# Side-chain swaps in an antibody Fv directed at a YchJ-like protein

The target is a YchJ-like middle NTF2-like domain-containing protein from Gammaproteobacteria.

Target sequence: MLKEVYCPCTQERLYHNCCQPYHNYTKRPNSAEQLMRSRYSAYALNLIDYIIKTWDPSTCPHFSTNKTHNTQWVKLIINRSWENKATHEAFVDFDAFYEQEGQMHRMHEISRFTKKDGGWLYLDGKVS

Starting Fv, with VH and VL each numbered sequentially: VH: EVQLVQSGAEVKKPGESLKISCKGSGYDFLNSRVGWVRQMPGKGLEWMGVILPGSDNTRYSPSFQGQVTISADKSISTAYLQWSSLKASDTAMYYCARLPLVSSFGFPYDEEEVWGKGTTVTVSS VL: QSVLTQPPSASGTPGQRVTISCSGSSSFDIFISLYWYQQLPGTAPKLFIYRGDERPSGVPDRFSGSKSGTSASLAISGLRSEDEADYYCAARPSSSGPGVFGTGTKVTVL

The predicted pose of the binder on its target:
Amino acid sequence: MLKEVYCPCTQERLYHNCCQPYHNYTKRPNSAEQLMRSRYSAYALNLIDYIIKTWDPSTCPHFSTNKTHNTQWVKLIINRSWENKATHEAFVDFDAFYEQEGQMHRMHEISRFTKKDGGWLYLDGKVS
Amino acid sequence: EVQLVQSGAEVKKPGESLKISCKGSGYDFLNSRVGWVRQMPGKGLEWMGVILPGSDNTRYSPSFQGQVTISADKSISTAYLQWSSLKASDTAMYYCARLPLVSSFGFPYDEEEVWGKGTTVTVSS
Amino acid sequence: QSVLTQPPSASGTPGQRVTISCSGSSSFDIFISLYWYQQLPGTAPKLFIYRGDERPSGVPDRFSGSKSGTSASLAISGLRSEDEADYYCAARPSSSGPGVFGTGTKVTVL
């Protein structure tokens, strides 16, 4: 019997009803916040193809097939999101928490997203 | 160790073409930006433009758009700055700089910014 | 893009505190990061402050940065003769675009 698992982005909704449709490409995020949540879940689940496909090509790093991502993401808190319709940009202010050597660490970012023909894409962020 | 090695000094005449280089080592060339900076004799620093070699995405400062070409050869980890027709006002020191790519989450943040030693370009008749 | 204005010069005696201002015409927002560079005579610039107030490894803690609104400031505490150099502020967008340098300040140690 397969156990249902909670989605990493909220821990309150089951994965199959939250981010899995985005990761399977059966649905497309309708907002920068939805995209950001789905990208966080992809990082937590090491779904590199999804991270690349949702990244603006002008800023997307080159991913090596020989590197693995070791960060253990534990929790996401979305503080705020907003849109600038004049520039076709959107923003998500969040805290993400990861565990390293038995200690909890916090990352804060304000992410910027652009909307293009294929939907929302991650552009860049200010980390603090 | 992160290093940027710039090509040697150039003495040119107005109207000649020129391509100077900036070879990087000790870091992930495809995942860092390379910026070019001009410093005219006795003057301040001016950003000319930036390239992300992994995508060939290039952005120019307005005053340099159409005046120079920035490019990269990924196979030899080298960025270039190129003029099709030099002017006497192009006489300057030209620096390249490795600028870390700030990305969300899953990338380790590498804040190391490293500069080349510069290439002197002299354009005179 | 905005011009970043710095005083042309600043001076102090060894051990004093010197402060250099950097003023723009628009606010330093979250997607335009502020940087400070030291340039010793005949050498390439070296990054001393990034994100307004952070120091790269190897930069002494007597160098500090701050920012508020449209202005920013570099402070050098415990001034030493080796600090005699040109100092530039710079604003760079977090995207892949280039930035703008300030007008530069020559610091003289008396």
């Amino acid at each position: 019997m397969l156990k249902e698992v909670y989605c990493p982005c909220t821990q309150e909704r089951l994965y199959h009803n939250c981010c899995q449709p985005y990761h399977n490409y059966t649905k497309r995020p309708n907002s920068a916040e939805q995209l950001m949540r789905s990208r966080y879940s992809a990082y937590a689940l090491n779904l590199i193809d999804y991270i690349i496909k949702t990244w603006d090509p002008s800023t997307c790093p080159h991913f090596s097939t020989n590197k693995t991502h070791n960060t253990q993401w534990v929790k996401l808190i979305i503080n705020r999101s907003w849109e600038n319709k004049a520039t076709h940009e959107a923003f998500v202010d969040f805290d993400a928490f990861y565990e390293q050597e038995g200690q909890m660490h916090r990352m804060h970012e304000i992410s910027r997203f652009t909307k293009k023909d294929g939907g929302w894409l991650y552009l860049d962020g200010k980390v603090s | 160790e992160v290093q940027l090695v710039q090509s040697g000094a150039e003495v040119k005449k107005p109207g000649e073409s020129l391509k100077i280089s900036c070879k990087g080592s000790g870091y992930d060339f495809l995942n860092s930006r390379v910026g070019w900076v001009r410093q005219m004799p006795g003057k301040g620093l001016e950003w000319m433009g930036v390239i992300l070699p992994g995508s060939d995405n290039t952005r120019y400062s307005p005053s340099f758009q159409g005046q120079v070409t920035i490019s990269a050869d990924k196979s030899i980890s080298t960025a270039y700055l190129q003029w099709s027709s030099l002017k006497a006002s192009d006489t300057a020191m030209y620096y390249c700089a490795r600028l870390p790519l700030v990305s969300s989450f899953g990338f380790p943040y590498d804040e190391e910014e490293v500069w080349g030693k510069g290439t002197t370009v002299t354009v005179s008749s | 893009q905005s011009v970043l204005t710095q005083p042309p010069s600043a001076s102090g005696t060894p051990g004093q505190r010197v402060t250099i201002s950097c003023s723009g015409s628009s606010s330093f927002d979250i997607f335009i990061s502020l940087y400070w560079y030291q340039q010793l005579p005949g050498t390439a610039p070296k990054l001393f402050i990034y994100r307004g107030d952070e120091r790269p490894s190897g930069v002494p803690d007597r160098f500090s940065g701050s920012k508020s609104g449209t202005s920013a400031s570099l402070a050098i505490s415990g001034l030493r003769s080796e600090d005699e150099a040109d100092y530039y502020c710079a604003a760079r967008p977090s995207s892949s675009g280039p930035g703008v340098f300030g007008t530069g300040t020559k610091v003289t140690v008396l």

All structures and binding changes described here are computational predictions, not measurements.

## VH N31K

The swap VH N31K is predicted to bind more weakly than the starting design, which remains the reference. In CDR-H1, VH N31 lies against target P61 and H62 and hydrogen-bonds to the H62 backbone. The variant cannot be placed reliably, but lysine is plausibly too long to reproduce that close polar contact.

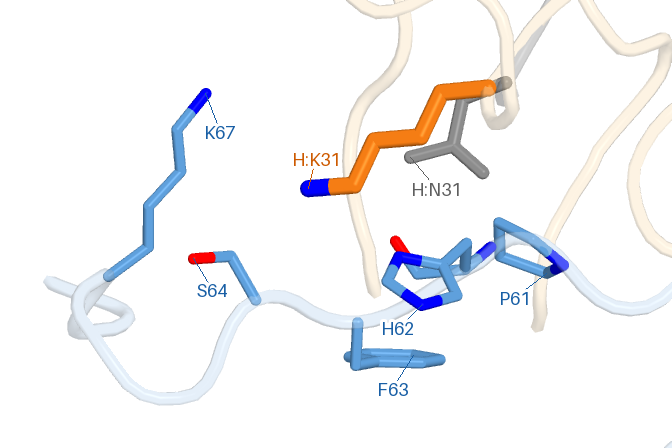
VH N31K laid onto the reference pose near target P61 and H62, with the old side chain gray, the new one orange and target residues blue. Each close-up shows one of several predicted models, with close polar atoms joined by dashes; the text counts only contacts that most of the models share.

## VH L101V and VL S95N

With VH L101V and VL S95N, computed binding goes down, and neither swap is kept. VH L101 in CDR-H3 rests on target P61, while VL S95 in CDR-L3 meets target D124 through packing and a backbone hydrogen bond. Valine may fall short of the proline, or asparagine may crowd the aspartate; the variant's uncertain pose cannot settle which.

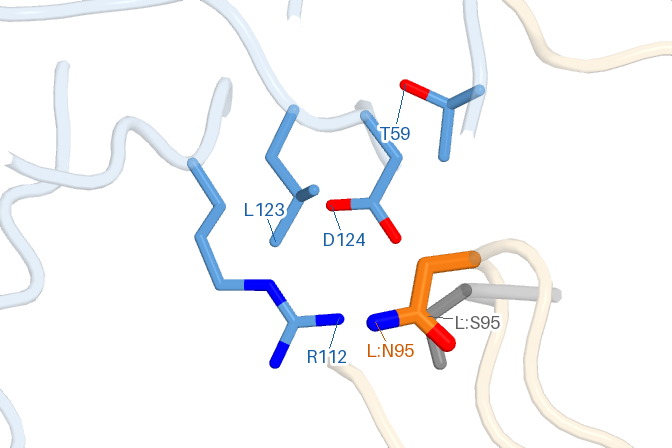
VL S95N with target R112, L123 and D124.

## VH F107L and VL I30V

Combining VH F107L with VL I30V has a negative predicted effect, so the reference stands. VH F107 in CDR-H3 contacts target F63, and VL I30 in CDR-L1 contacts target I110. Both swaps shrink a hydrophobic side chain and could loosen the packing, although no dependable structure emerges to show it.

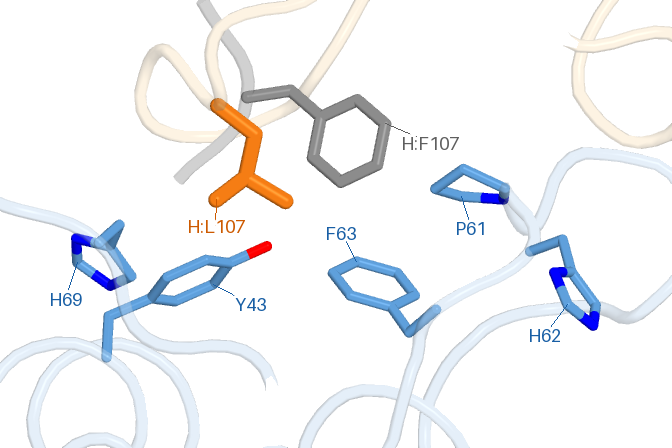
VH F107L with target Y43, P61 and F63.

## VH V102T and VL F31L

The variant carrying VH V102T and VL F31L ranks lower and is set aside. VH V102 only grazes target G125 and V127, whereas the VL F31 ring lies against target F91, I110 and R112. The new binding mode is unresolved, but losing that broad aromatic face is the likelier cost.

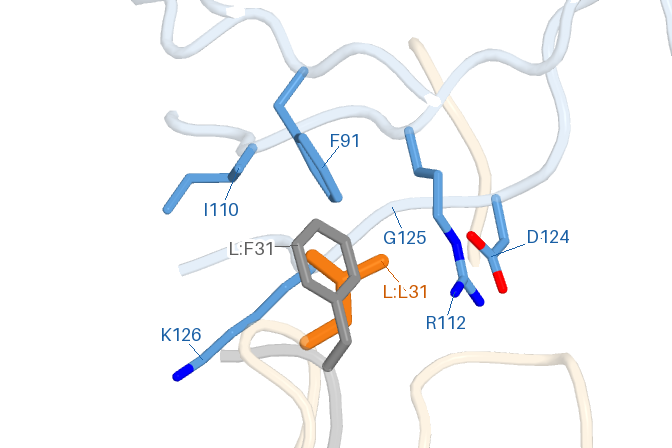
VL F31L with target F91, I110 and R112.

## VL S33D, S94F and S95G

For VL S33D, S94F and S95G together, computed binding falls, leaving the reference unchanged. VL S33 sits at the edge of target K126, and both CDR-L3 serines hydrogen-bond to target D124. Phenylalanine offers that aspartate no hydroxyl, and glycine may slacken the loop. Without a trustworthy pose, both explanations are tentative.

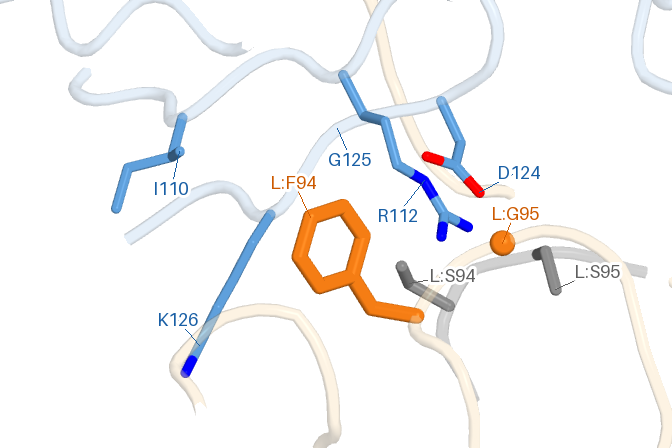
VL S94F and S95G with target R112, D124 and K126.

## VH N57V and VL S33D

Pairing VH N57V with VL S33D gives a variant predicted to bind more tightly, and it becomes the reference. In CDR-H2, VH N57 touches target S58, and valine extends this contact to the nonpolar ring of target P57. VL D33 forms a salt bridge with target K126, which may offset the like charge of VL R51, now close by. VH S55 also gains a hydrogen bond to the target P57 backbone. Either swap could account for the gain.

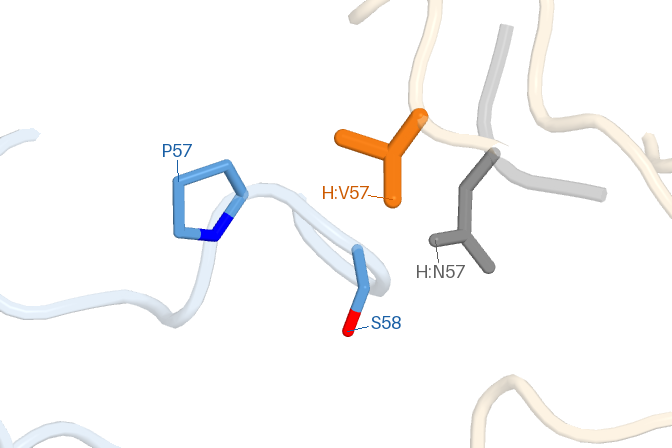
VH N57V with target P57 and S58.

## VH N31Y

On its own, VH N31Y ranks far lower and is discarded. The asparagine it replaces still packs against target H62 and hydrogen-bonds to its backbone. Tyrosine, like lysine, yields no reliable complex, suggesting that this position needs a short polar side chain.

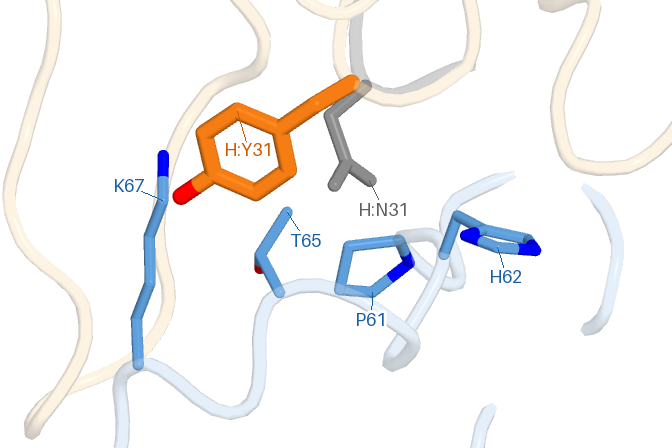
VH N31Y with target P61, H62 and K67.

## VH L101M

The predicted effect of VH L101M is positive, and methionine enters the reference. Both the old and new side chains rest on target P61, so the contacts alone do not explain the gain. A flexible, unbranched chain may simply fit the proline ring better.

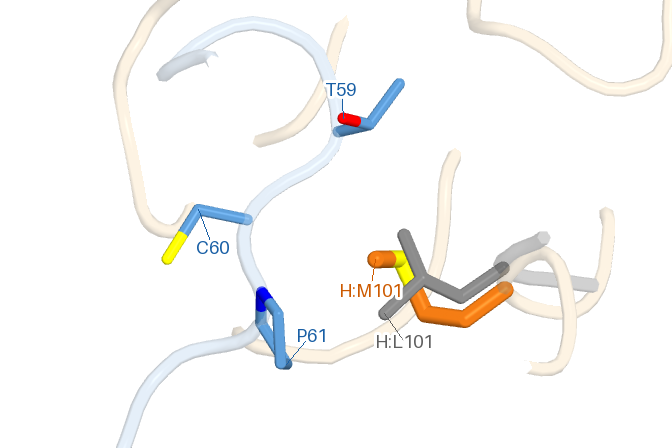
VH L101M with target T59, C60 and P61.

## VH S55T and F107I

When VH S55T accompanies VH F107I, computed binding drops sharply, and the reference is retained. There, VH S55 hydrogen-bonds to the target P57 backbone, and VH F107 spans target Y43, W55, P61 and F63. Both replacements branch near the backbone and might constrain their loops, but the pose is too uncertain to assign a cause.

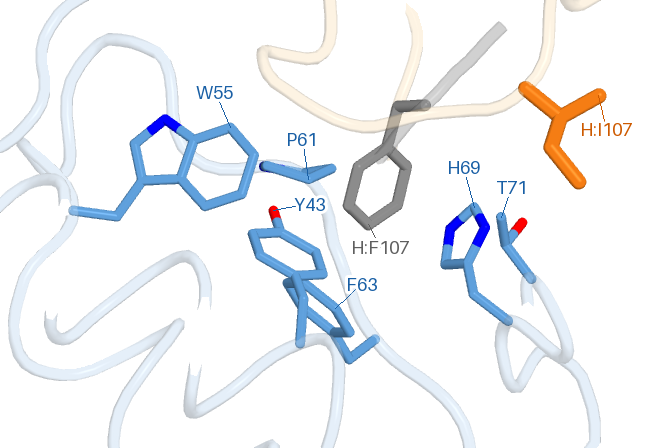
VH F107I laid onto the reference pose near target Y43, W55, P61 and F63.

## VH S55T, V102T and S103P

The combination of VH S55T, V102T and S103P ranks higher, and all three swaps are carried forward. VH T55 preserves the hydrogen bond to the target P57 backbone and adds packing against that residue, as its extra methyl group would allow. VH T102 and P103 remain peripheral, brushing target G125, though proline may stiffen CDR-H3. The credit cannot be divided, but S55T is evidently tolerated in this setting.

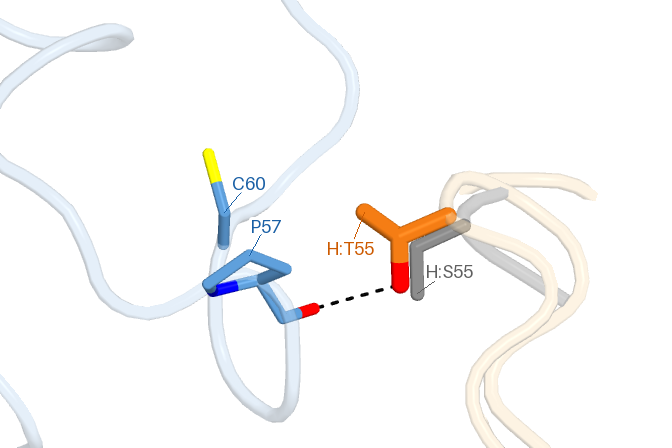
VH S55T with target P57 and C60.

## VH L30M and G106Y

A variant with VH L30M and G106Y is predicted to bind more weakly and is not adopted. VH M30 keeps the leucine's contact with target H62. VH Y106 reaches target Y43, F63 and H69, where glycine makes little contact, but neighbouring VH F105 loses target Y40. The added ring may therefore gain its contacts by disturbing a better-placed one.

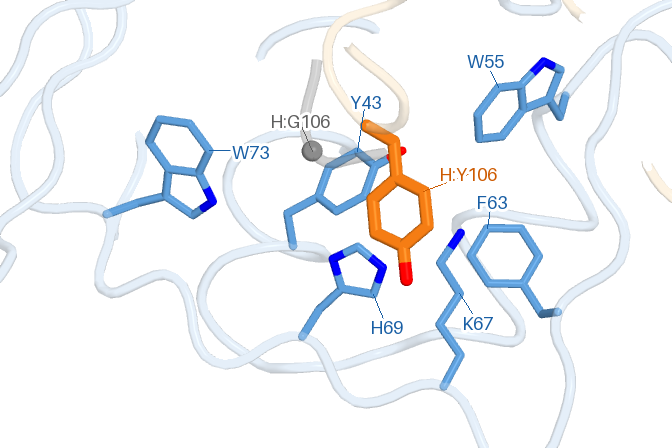
VH G106Y with target Y43, F63 and H69.

## VH L30N and N31V

Introducing VH L30N and N31V has a strongly negative predicted effect, so both are dropped. Each position still touches target H62, but VH V31 loses the hydrogen bond to its backbone and the contact with target P61. VH T55 and V57 also stop packing against target P57, and VH S104 against target Y122, while VL F31 gains target K126. This fits a requirement for asparagine at VH 31, though L30N may contribute.

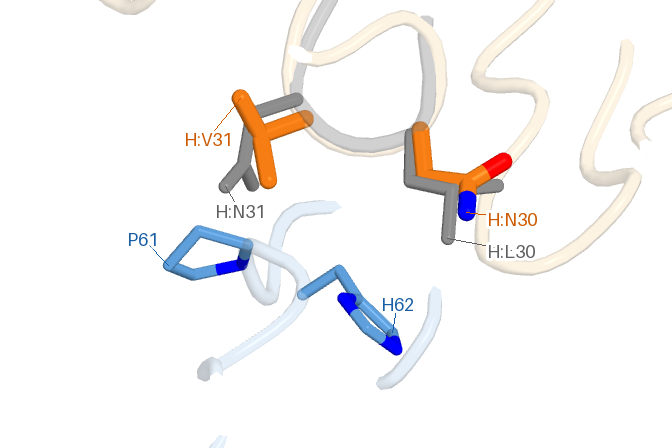
VH N31V and L30N with target P61 and H62.

## VH S104R and F107I

Computed binding goes down with VH S104R and F107I, and the reference holds. VH R104 adds target W55 to the serine's contact with target Y122, while VH I107 keeps target P61 and trades F63 for W55. VL F31 gains target K126, but CDR-H2 suffers: VH L52 leaves target T59, and VH T55 loses its hydrogen bond and packing with target P57. The bulky arginine may shift the whole Fv.

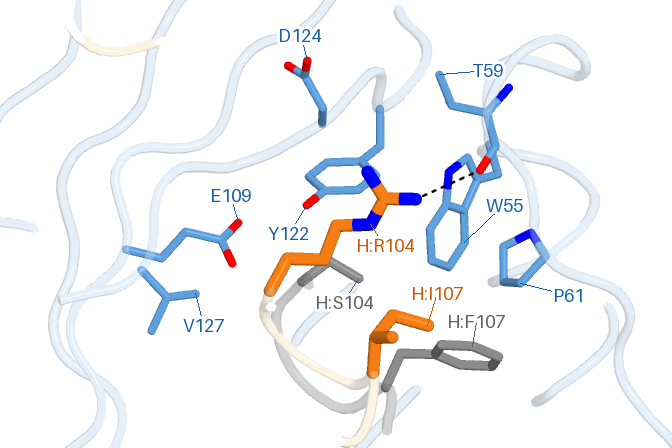
VH S104R and F107I with target W55, P61 and Y122.

## VH V57T and S104G

With VH V57T and S104G, the variant ranks far lower and is abandoned. VH T57 still meets target S58 but exchanges packing on target P57 for a hydrogen bond to its backbone. VH G104 has no side chain to set against target Y122. Although VH P103 gains target W55, VH F105 loses target A96, VL S94 loses its bond to target D124, and VL S95 leaves target L123. A more flexible CDR-H3 could explain such widespread changes.

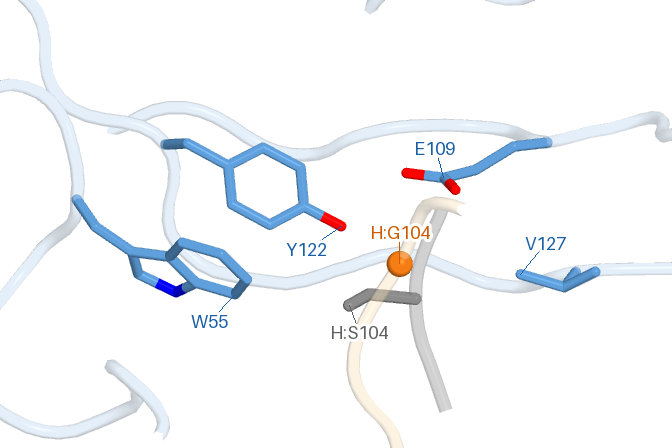
VH S104G with target W55, E109 and Y122.

## VL S94Q, S95E and S96A

The CDR-L3 swaps VL S94Q, S95E and S96A have a negative predicted effect and are not retained. VL Q94 gives up the hydrogen bond to target D124, and VL A96 largely loses target S58. VL E95 keeps the serine's contacts and adds a salt bridge to target R112, but brings a negative charge close to D124. The lost contacts and repulsion appear to outweigh the ion pair.

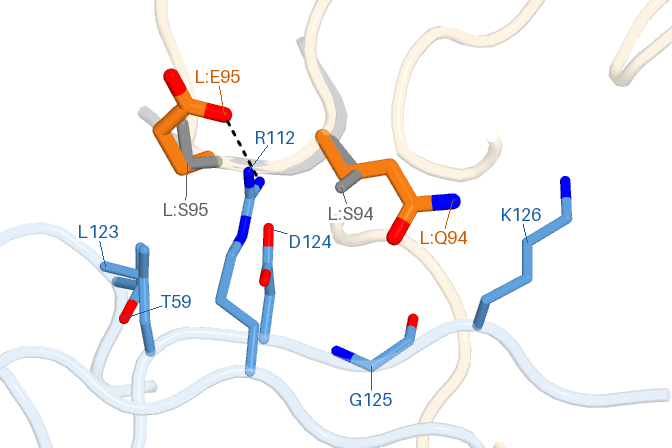
VL S95E and S94Q with target R112, L123 and D124.

## VH F107I and VL D33Y

Together, VH F107I and VL D33Y are predicted to bind more tightly, giving a new reference. VH I107 again contacts target W55 and P61 in place of P61 and F63. VL Y33 replaces the salt bridge to target K126 with packing, which suits lysine's long aliphatic stem. VH S104 moves from packing against target Y122 to hydrogen-bonding with it, while VH N31 loses target P61 and VH F105 loses target A96. Because F107I also appears in lower-ranking variants, tyrosine may supply the gain, but neither swap is tested alone.

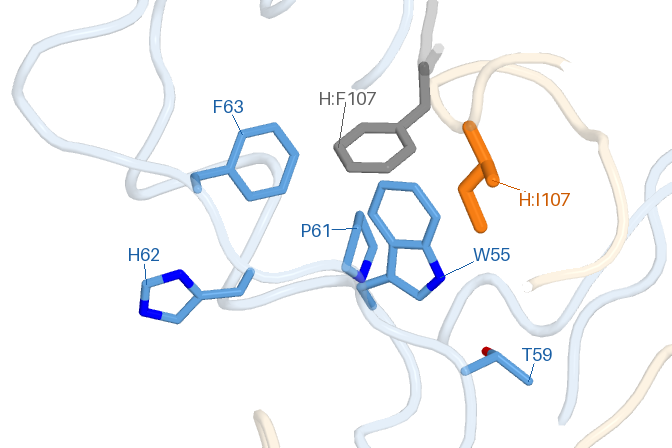
VH F107I with target W55, P61 and F63.

## VH L52Y and G106K

For VH L52Y with G106K, computed binding goes down steeply, and the reference is kept. VH L52 rests on target T59, and VH G106 lies at the margin of target Y43, W55 and P61. The variant has no convincing pose. Either larger side chain could crowd the interface, and lysine would also place a charge beside mostly nonpolar residues.

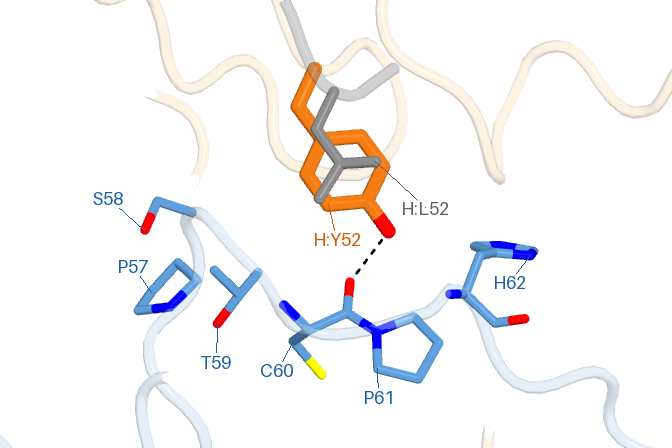
VH L52Y with target P57, T59 and P61.

## The final design and the target's preferences

The best design is the reference obtained with VH F107I and VL D33Y. It carries VH S55T, N57V, L101M, V102T, S103P and F107I with VL S33Y, ranks far higher than the start, and has a confidently modelled interface.

Final sequence: VH: EVQLVQSGAEVKKPGESLKISCKGSGYDFLNSRVGWVRQMPGKGLEWMGVILPGTDVTRYSPSFQGQVTISADKSISTAYLQWSSLKASDTAMYYCARLPMTPSFGIPYDEEEVWGKGTTVTVSS VL: QSVLTQPPSASGTPGQRVTISCSGSSSFDIFIYLYWYQQLPGTAPKLFIYRGDERPSGVPDRFSGSKSGTSASLAISGLRSEDEADYYCAARPSSSGPGVFGTGTKVTVL

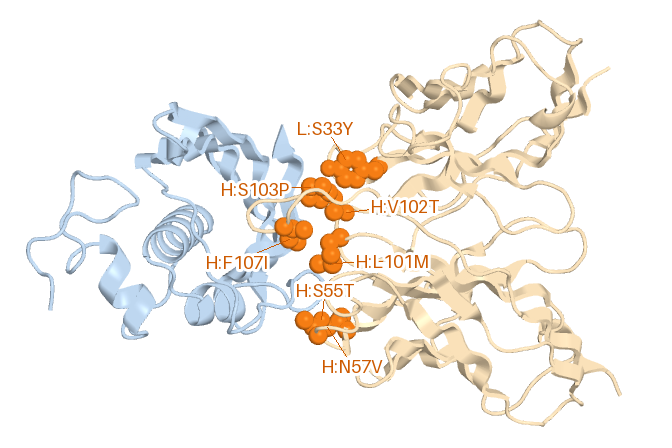
The final complex, with the target pale blue, the Fv pale orange and side chains that differ from the start as orange spheres.

The modelled interface centres on VH F105, which is never swapped and sits among target M36, Y40, Y43, W73, F94 and M107. Around this aromatic anchor, the predictions favor serine at VH 104 beside target Y122 and glycine at VH 106. VH 107 accepts phenylalanine or, in some settings, isoleucine against target P61.

Along the target loop from P57 to H62, they favor backbone hydrogen bonds combined with modest hydrophobic packing: asparagine at VH 31, threonine at VH 55, valine at VH 57, methionine at VH 101 and the original leucines at VH 30 and 52. On the target strands, they favor isoleucine at VL 30 against I110, an aromatic ring at VL 31 against F91 and R112, tyrosine at VL 33 against K126, and serines at VL 94 and 95 beside D124.

The clearest change to avoid is replacing VH N31. Evidence from combined swaps also argues against bulk at VH 52 and 106, arginine or glycine at VH 104, and negative charge beside target D124. Added contacts and salt bridges tend not to improve predicted binding when established packing and hydrogen bonds are lost in exchange.